Fitting a Helical Minibinder to a PadR Family Regulator

A surface that mixes nonpolar and charged side chains makes two demands on a binder. Covering the nonpolar groups releases water and is usually favorable, but covering a charge is costly unless a partner replaces the water it loses. The site considered here is such a surface, on a PadR family transcriptional regulator from Halobacteriales. All structures and binding outcomes that follow come from computation rather than measurement.

The target sequence is: MPDLTALQRDILFAVAGLDSPNGQEIRRELAETQGRNVLSGHIYITLGQLVDKGLITKRARDGRSNEYSLTDRGDRWLRDRLQWEDAYVSLKRVEGV

The starting binder, with 70 residues and three helices, is: SLVERVKRFIKRIARKVRRGTMSLEMATLLLNHLLRRVKNRDPEAYKILAKYAKKVLKKLKEEEAAEAAQ

Each variant is made from the best design so far, called the incumbent, and is compared with it.

With V6S in its first helix, the binder is predicted to fall far short of the starting design. Binder V6 only grazes target T33, yet with serine there the complex cannot be modelled with confidence. So light a contact hardly explains the loss, and valine may also support the binder's own fold.

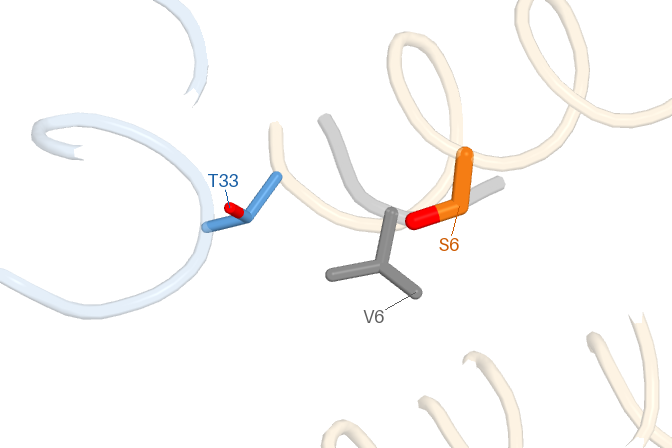
The V6S swap beside target T33, with the old side chain gray, the new one orange and target residues blue. Throughout, dashed lines are the polar contacts of just the one model drawn; only those that persist from model to model count as bonds in the text.

Relative to the incumbent, S23D+A50Y greatly strengthens the predicted association. In the loop before helix 2, binder S23 barely reaches target R79, whereas aspartate forms a salt bridge with it. In helix 3, binder A50 has no steady partner, whereas tyrosine packs against target K92 and V94. A complementary charge and a broad ring are both plausible gains, though their shares cannot be separated. Both swaps are carried forward.

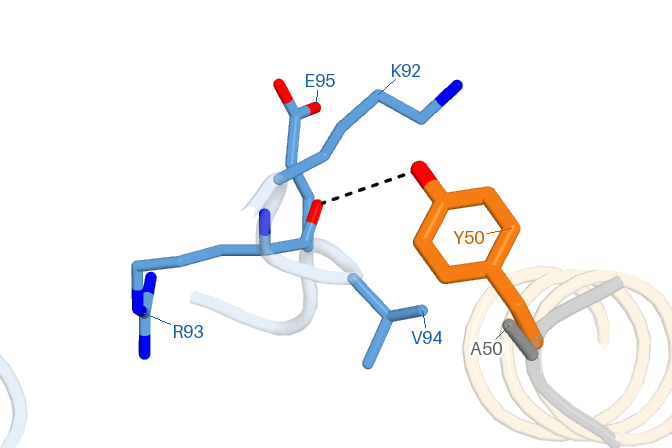
The A50Y swap with target K92, R93, V94 and E95.

The E25V+L30H variant, altered twice in helix 2, is computed to be much the weaker binder. Binder E25 pairs with target R79 and hydrogen bonds to Q83, while binder L30 lies against target F13, A16 and L82. The variant has no reliable pose. Valine cannot make the polar bonds, and histidine brings polarity to a nonpolar patch, so either could be responsible.

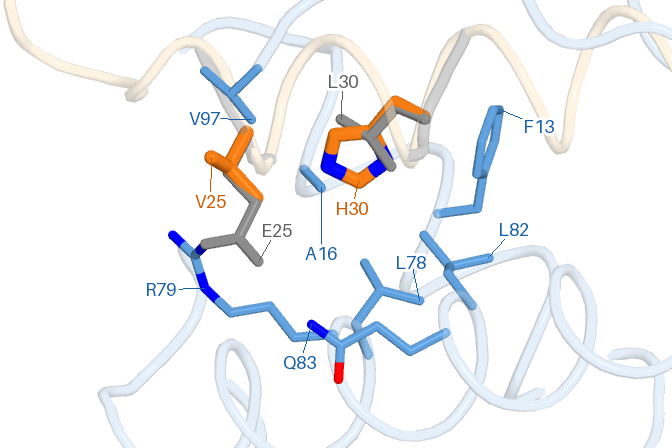
L30H and E25V, laid onto the earlier pose, with target F13, A16, L78, R79, L82, Q83 and V97.

Carrying I13V in helix 1, the binder is expected to outbind the incumbent. Binder I13 packs against target G17, which the shorter valine only brushes, and binder K16 gains a hydrogen bond to the backbone of target A16. Removing one methyl group may let the helix settle more comfortably. The swap is kept.

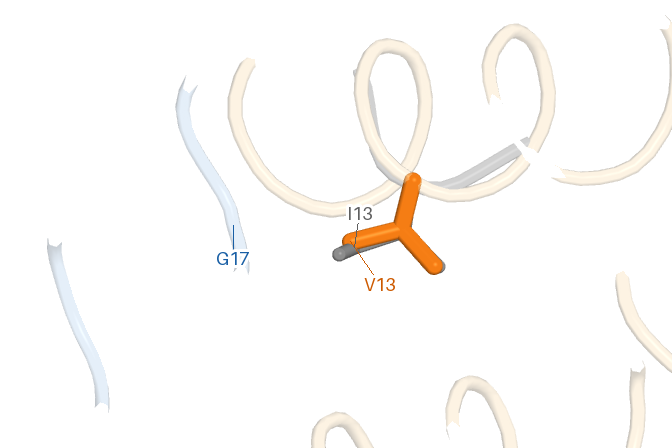
The I13V swap beside target G17.

R5A, also in helix 1, strengthens the modelled association. Binder R5 packs on target E32 and hydrogen bonds to its backbone, while alanine retains only the packing. The contacts alone do not explain the gain, but alanine favors a helix and has no long, flexible side chain to immobilize. This variant becomes the incumbent.

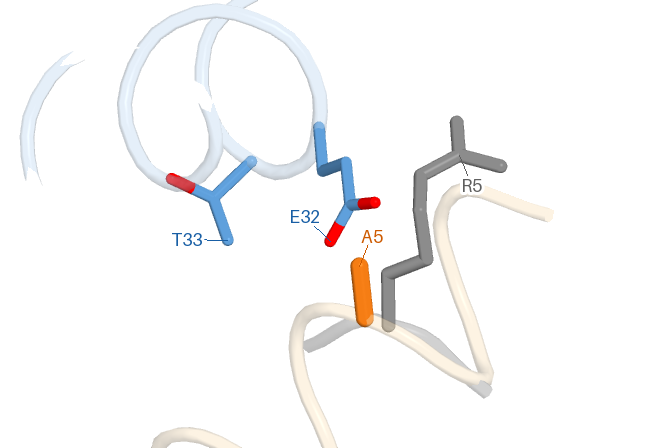
The R5A swap with target E32 and T33.

The L30E variant is a far weaker binder by prediction. Binder L30 rests on target F13 and A16, and glutamate in its place leaves no credible model of the complex. The likely cause is the cost of burying a carboxylate against nonpolar groups, which would also fit the earlier result with histidine here.

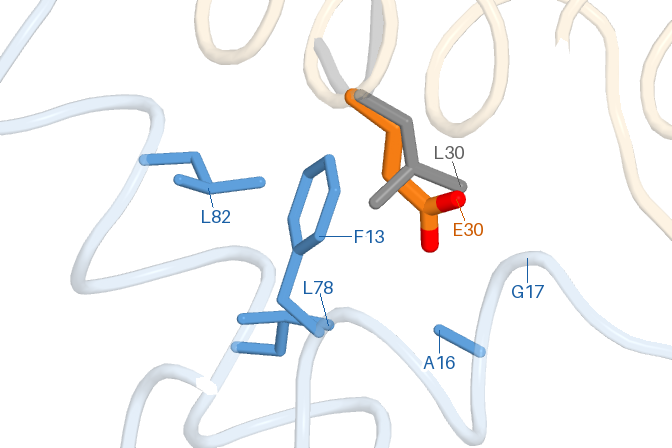
L30E, laid onto the earlier pose, with target F13, A16, G17, L78 and L82.

When V6F is included, predicted binding drops far below that of the incumbent. Phenylalanine packs on target T33 as binder V6 does, and binder L30 even adds a contact with target L82. These contacts do not account for the drop. Taken with the serine result, it suggests that size and shape matter at this position.

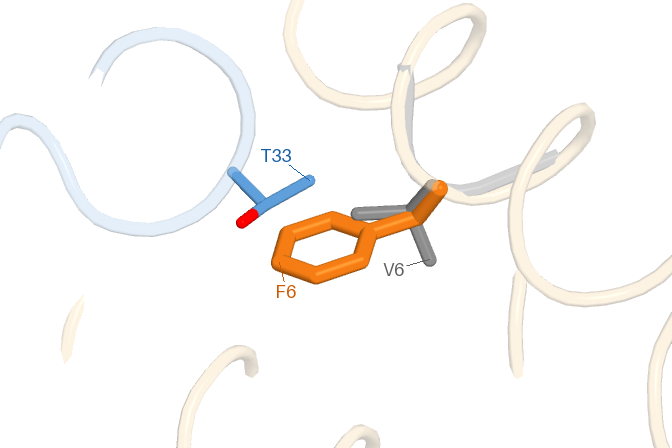
The V6F swap beside target T33.

K16Q leaves the computed association essentially unchanged. Binder K16, in helix 1, hydrogen bonds to the backbone of target A16 and L18. Glutamine bonds to the backbone of target G17 instead, and both side chains pack on target D19. Elsewhere, binder F9 gains target E29 while binder M26 loses target L78. A neutral hydrogen bond donor seems to serve as well as a charged one, and the incumbent stands.

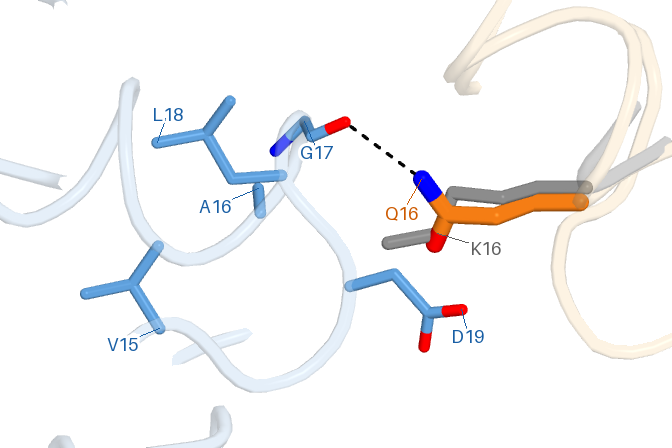
The K16Q swap with target V15, A16, G17, L18 and D19.

The K54N variant is predicted to be neither stronger nor weaker. Binder K54, in helix 3, just touches target V94, whereas asparagine packs on it and hydrogen bonds to the backbone of target E95 and G96. Bonds to this probably mobile end of the target may do no more than replace bonds to water. The swap is not kept.

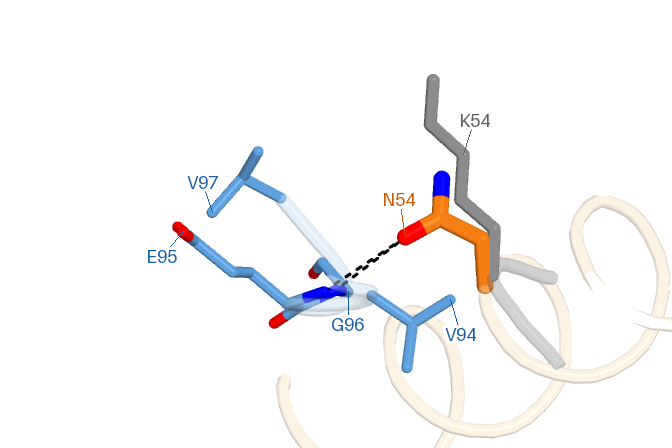
The K54N swap with target V94, E95, G96 and V97.

With L34A in helix 2, the binder is expected to underperform the incumbent. Binder L34 lightly touches target F13 and T33, and alanine keeps only the touch on F13. Little direct contact is lost, so leucine may matter chiefly by filling space between the binder's helices and the target.

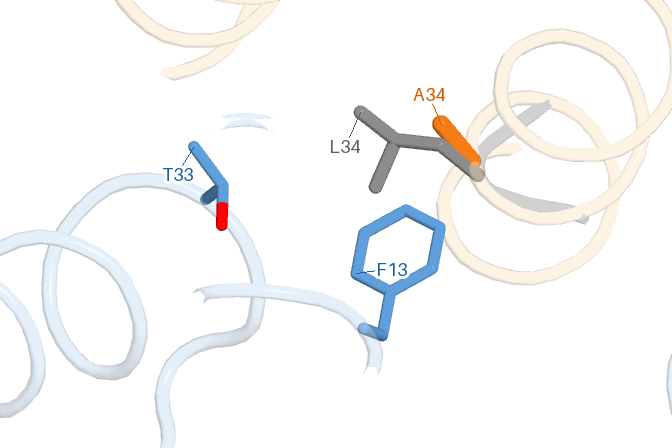
The L34A swap with target F13 and T33.

A5T+R12L, a pair in helix 1, weakens the predicted association. Threonine keeps the contact of binder A5 with target E32 and adds T33. Binder R12 packs on target L18 and forms a salt bridge with E29, whereas leucine merely skims target G17 and L18. The lost bridge or threonine's poorer fit to a helix could contribute, but neither swap is tested alone.

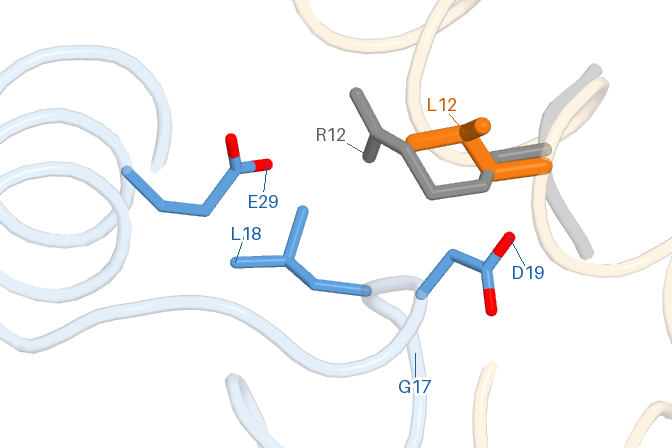
The R12L swap with target G17, L18, D19 and E29.

The L29D+Y50A variant is modelled as a much weaker binder. Binder L29, in helix 2, packs on target R79, L82 and Q83. Aspartate keeps only L82 of these, although it finds a salt bridge with target R93. Alanine gives up the packing of binder Y50 on target K92 and scarcely reaches V94. Binder F9 also loses target F13, and binder L24 loses target G96 and V97. The new contacts apparently cannot repay so much lost packing, though the cost cannot be divided between the swaps.

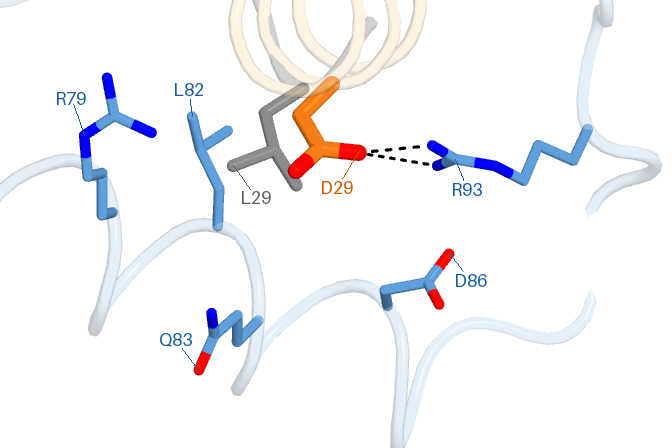
The L29D swap with target R79, L82, Q83, D86 and R93.

With V6Y, the binder is predicted to trail the incumbent by a wide margin. Tyrosine preserves the packing of binder V6 on target T33 and adds a hydrogen bond to that residue's backbone, to no benefit. Since serine and both aromatic residues fare badly, the position appears to need a compact nonpolar side chain.

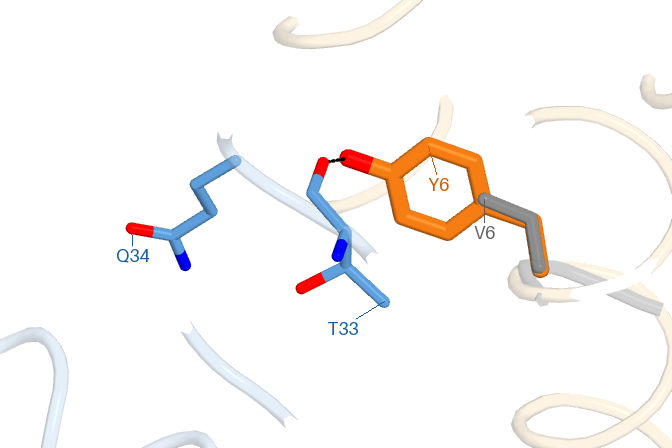
The V6Y swap with target T33 and Q34.

Relative to the incumbent, R12S+R37I makes little difference to the computed association. Serine trades the contacts of binder R12 with target L18 and E29 for a hydrogen bond to the backbone of target G17. In helix 2, binder R37 forms a salt bridge with target D10 and a hydrogen bond with Q34, while isoleucine simply packs on Q34. New contacts may compensate, as binder F9 reaches target E29, binder V13 packs on target G17, and binder R41 bonds to the backbone of target E32. Neither salt bridge appears indispensable, but the incumbent is unchanged.

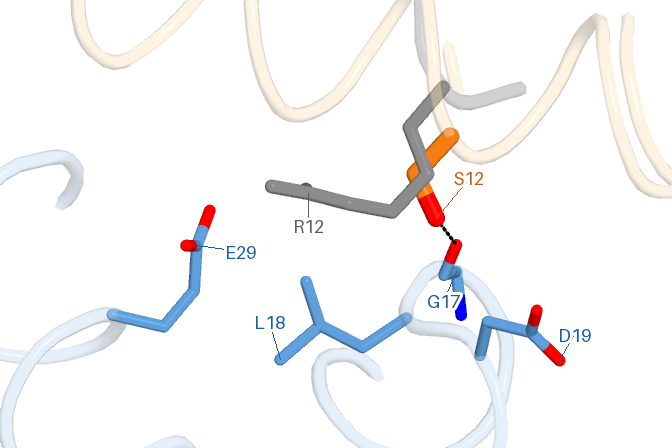
The R12S swap with target G17, L18, D19 and E29.

The R37H variant is the weaker binder in the prediction. Histidine packs on target Q34 and bonds to its backbone, but lacks the salt bridge of binder R37 to target D10. Isoleucine lacks it too, so the difference may be that this variant gains no compensating contacts elsewhere.

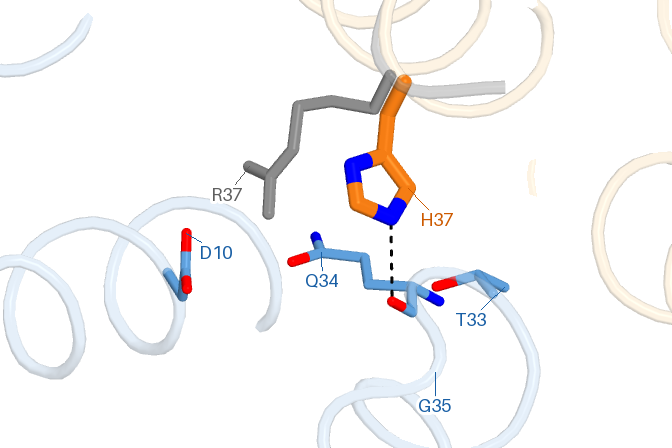
The R37H swap with target D10, T33, Q34 and G35.

With H33L in helix 2, the binder is expected to bind less well than the incumbent. Leucine packs on target F13 and L82 as binder H33 does, but cannot reproduce its hydrogen bond to target E85. Binder F9 picks up target E29, evidently without making up the loss. Histidine probably suits this border because it offers both a ring for packing and a polar nitrogen for the acid.

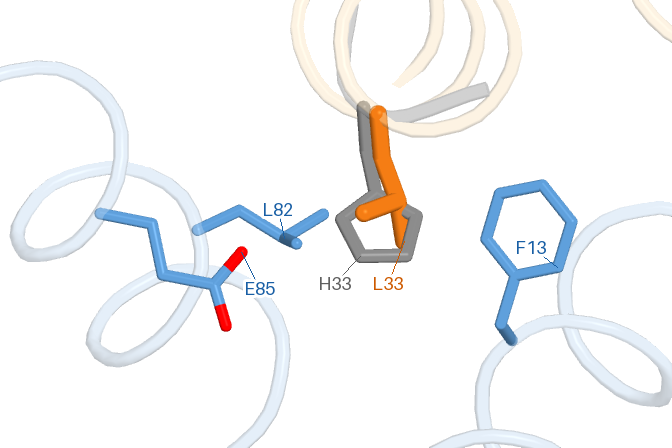
The H33L swap with target F13, L82 and E85.

A5Y weakens the modelled association. Tyrosine packs on target E32 just as binder A5 does, while the neighboring binder V6 loses its contact with target T33. Bulk may nudge this end of helix 1 away, which would agree with the advantage of alanine over arginine.

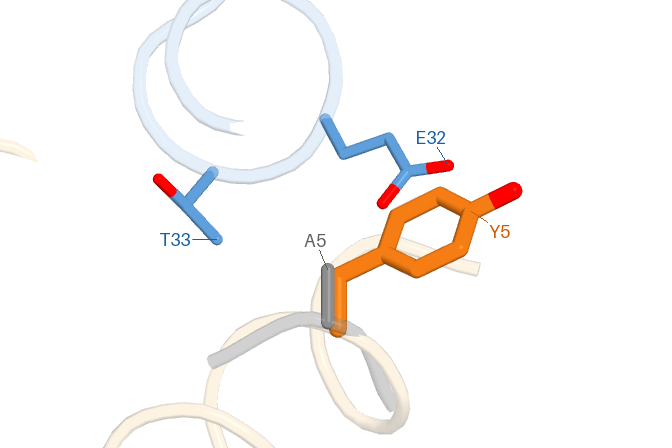
The A5Y swap with target E32 and T33.

The best design overall carries R5A+I13V+S23D+A50Y. It is predicted to bind far better than the starting design, and its interface is modelled with confidence.

Its sequence is: SLVEAVKRFIKRVARKVRRGTMDLEMATLLLNHLLRRVKNRDPEAYKILYKYAKKVLKKLKEEEAAEAAQ

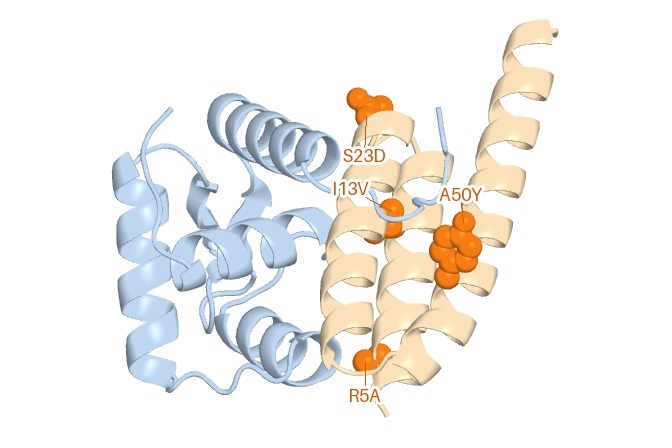
The final complex, with the target pale blue, the binder pale orange and side chains that differ from the start as orange spheres.

For this target, the predictions favor a nonpolar center bordered by well-matched polar groups. Binder F9 and L30 cover target F13 and its neighbors, with L29 on target L82 and leucine preferred to alanine at binder position 34. At the border, binder H33 bonds to target E85, the acids at binder positions 23 and 25 meet target R79, and binder R36 pairs with target E85 and D86. The ring of binder Y50 extends the interface to target K92 and V94. The evidence for positions 23, 25, 29 and 50 comes only from paired swaps, and F9 and R36 are never varied.

In helix 1, the predictions favor compact side chains, with alanine at binder position 5 and valine at 6 and 13. Binder positions 16 and 54 accept neutral amides, and the arginines at 12 and 37 can be replaced in at least one combination. The changes to avoid are a charge at binder position 30, bulk at 5, serine or an aromatic ring at 6, and loss of the hydrogen bonding group at 33.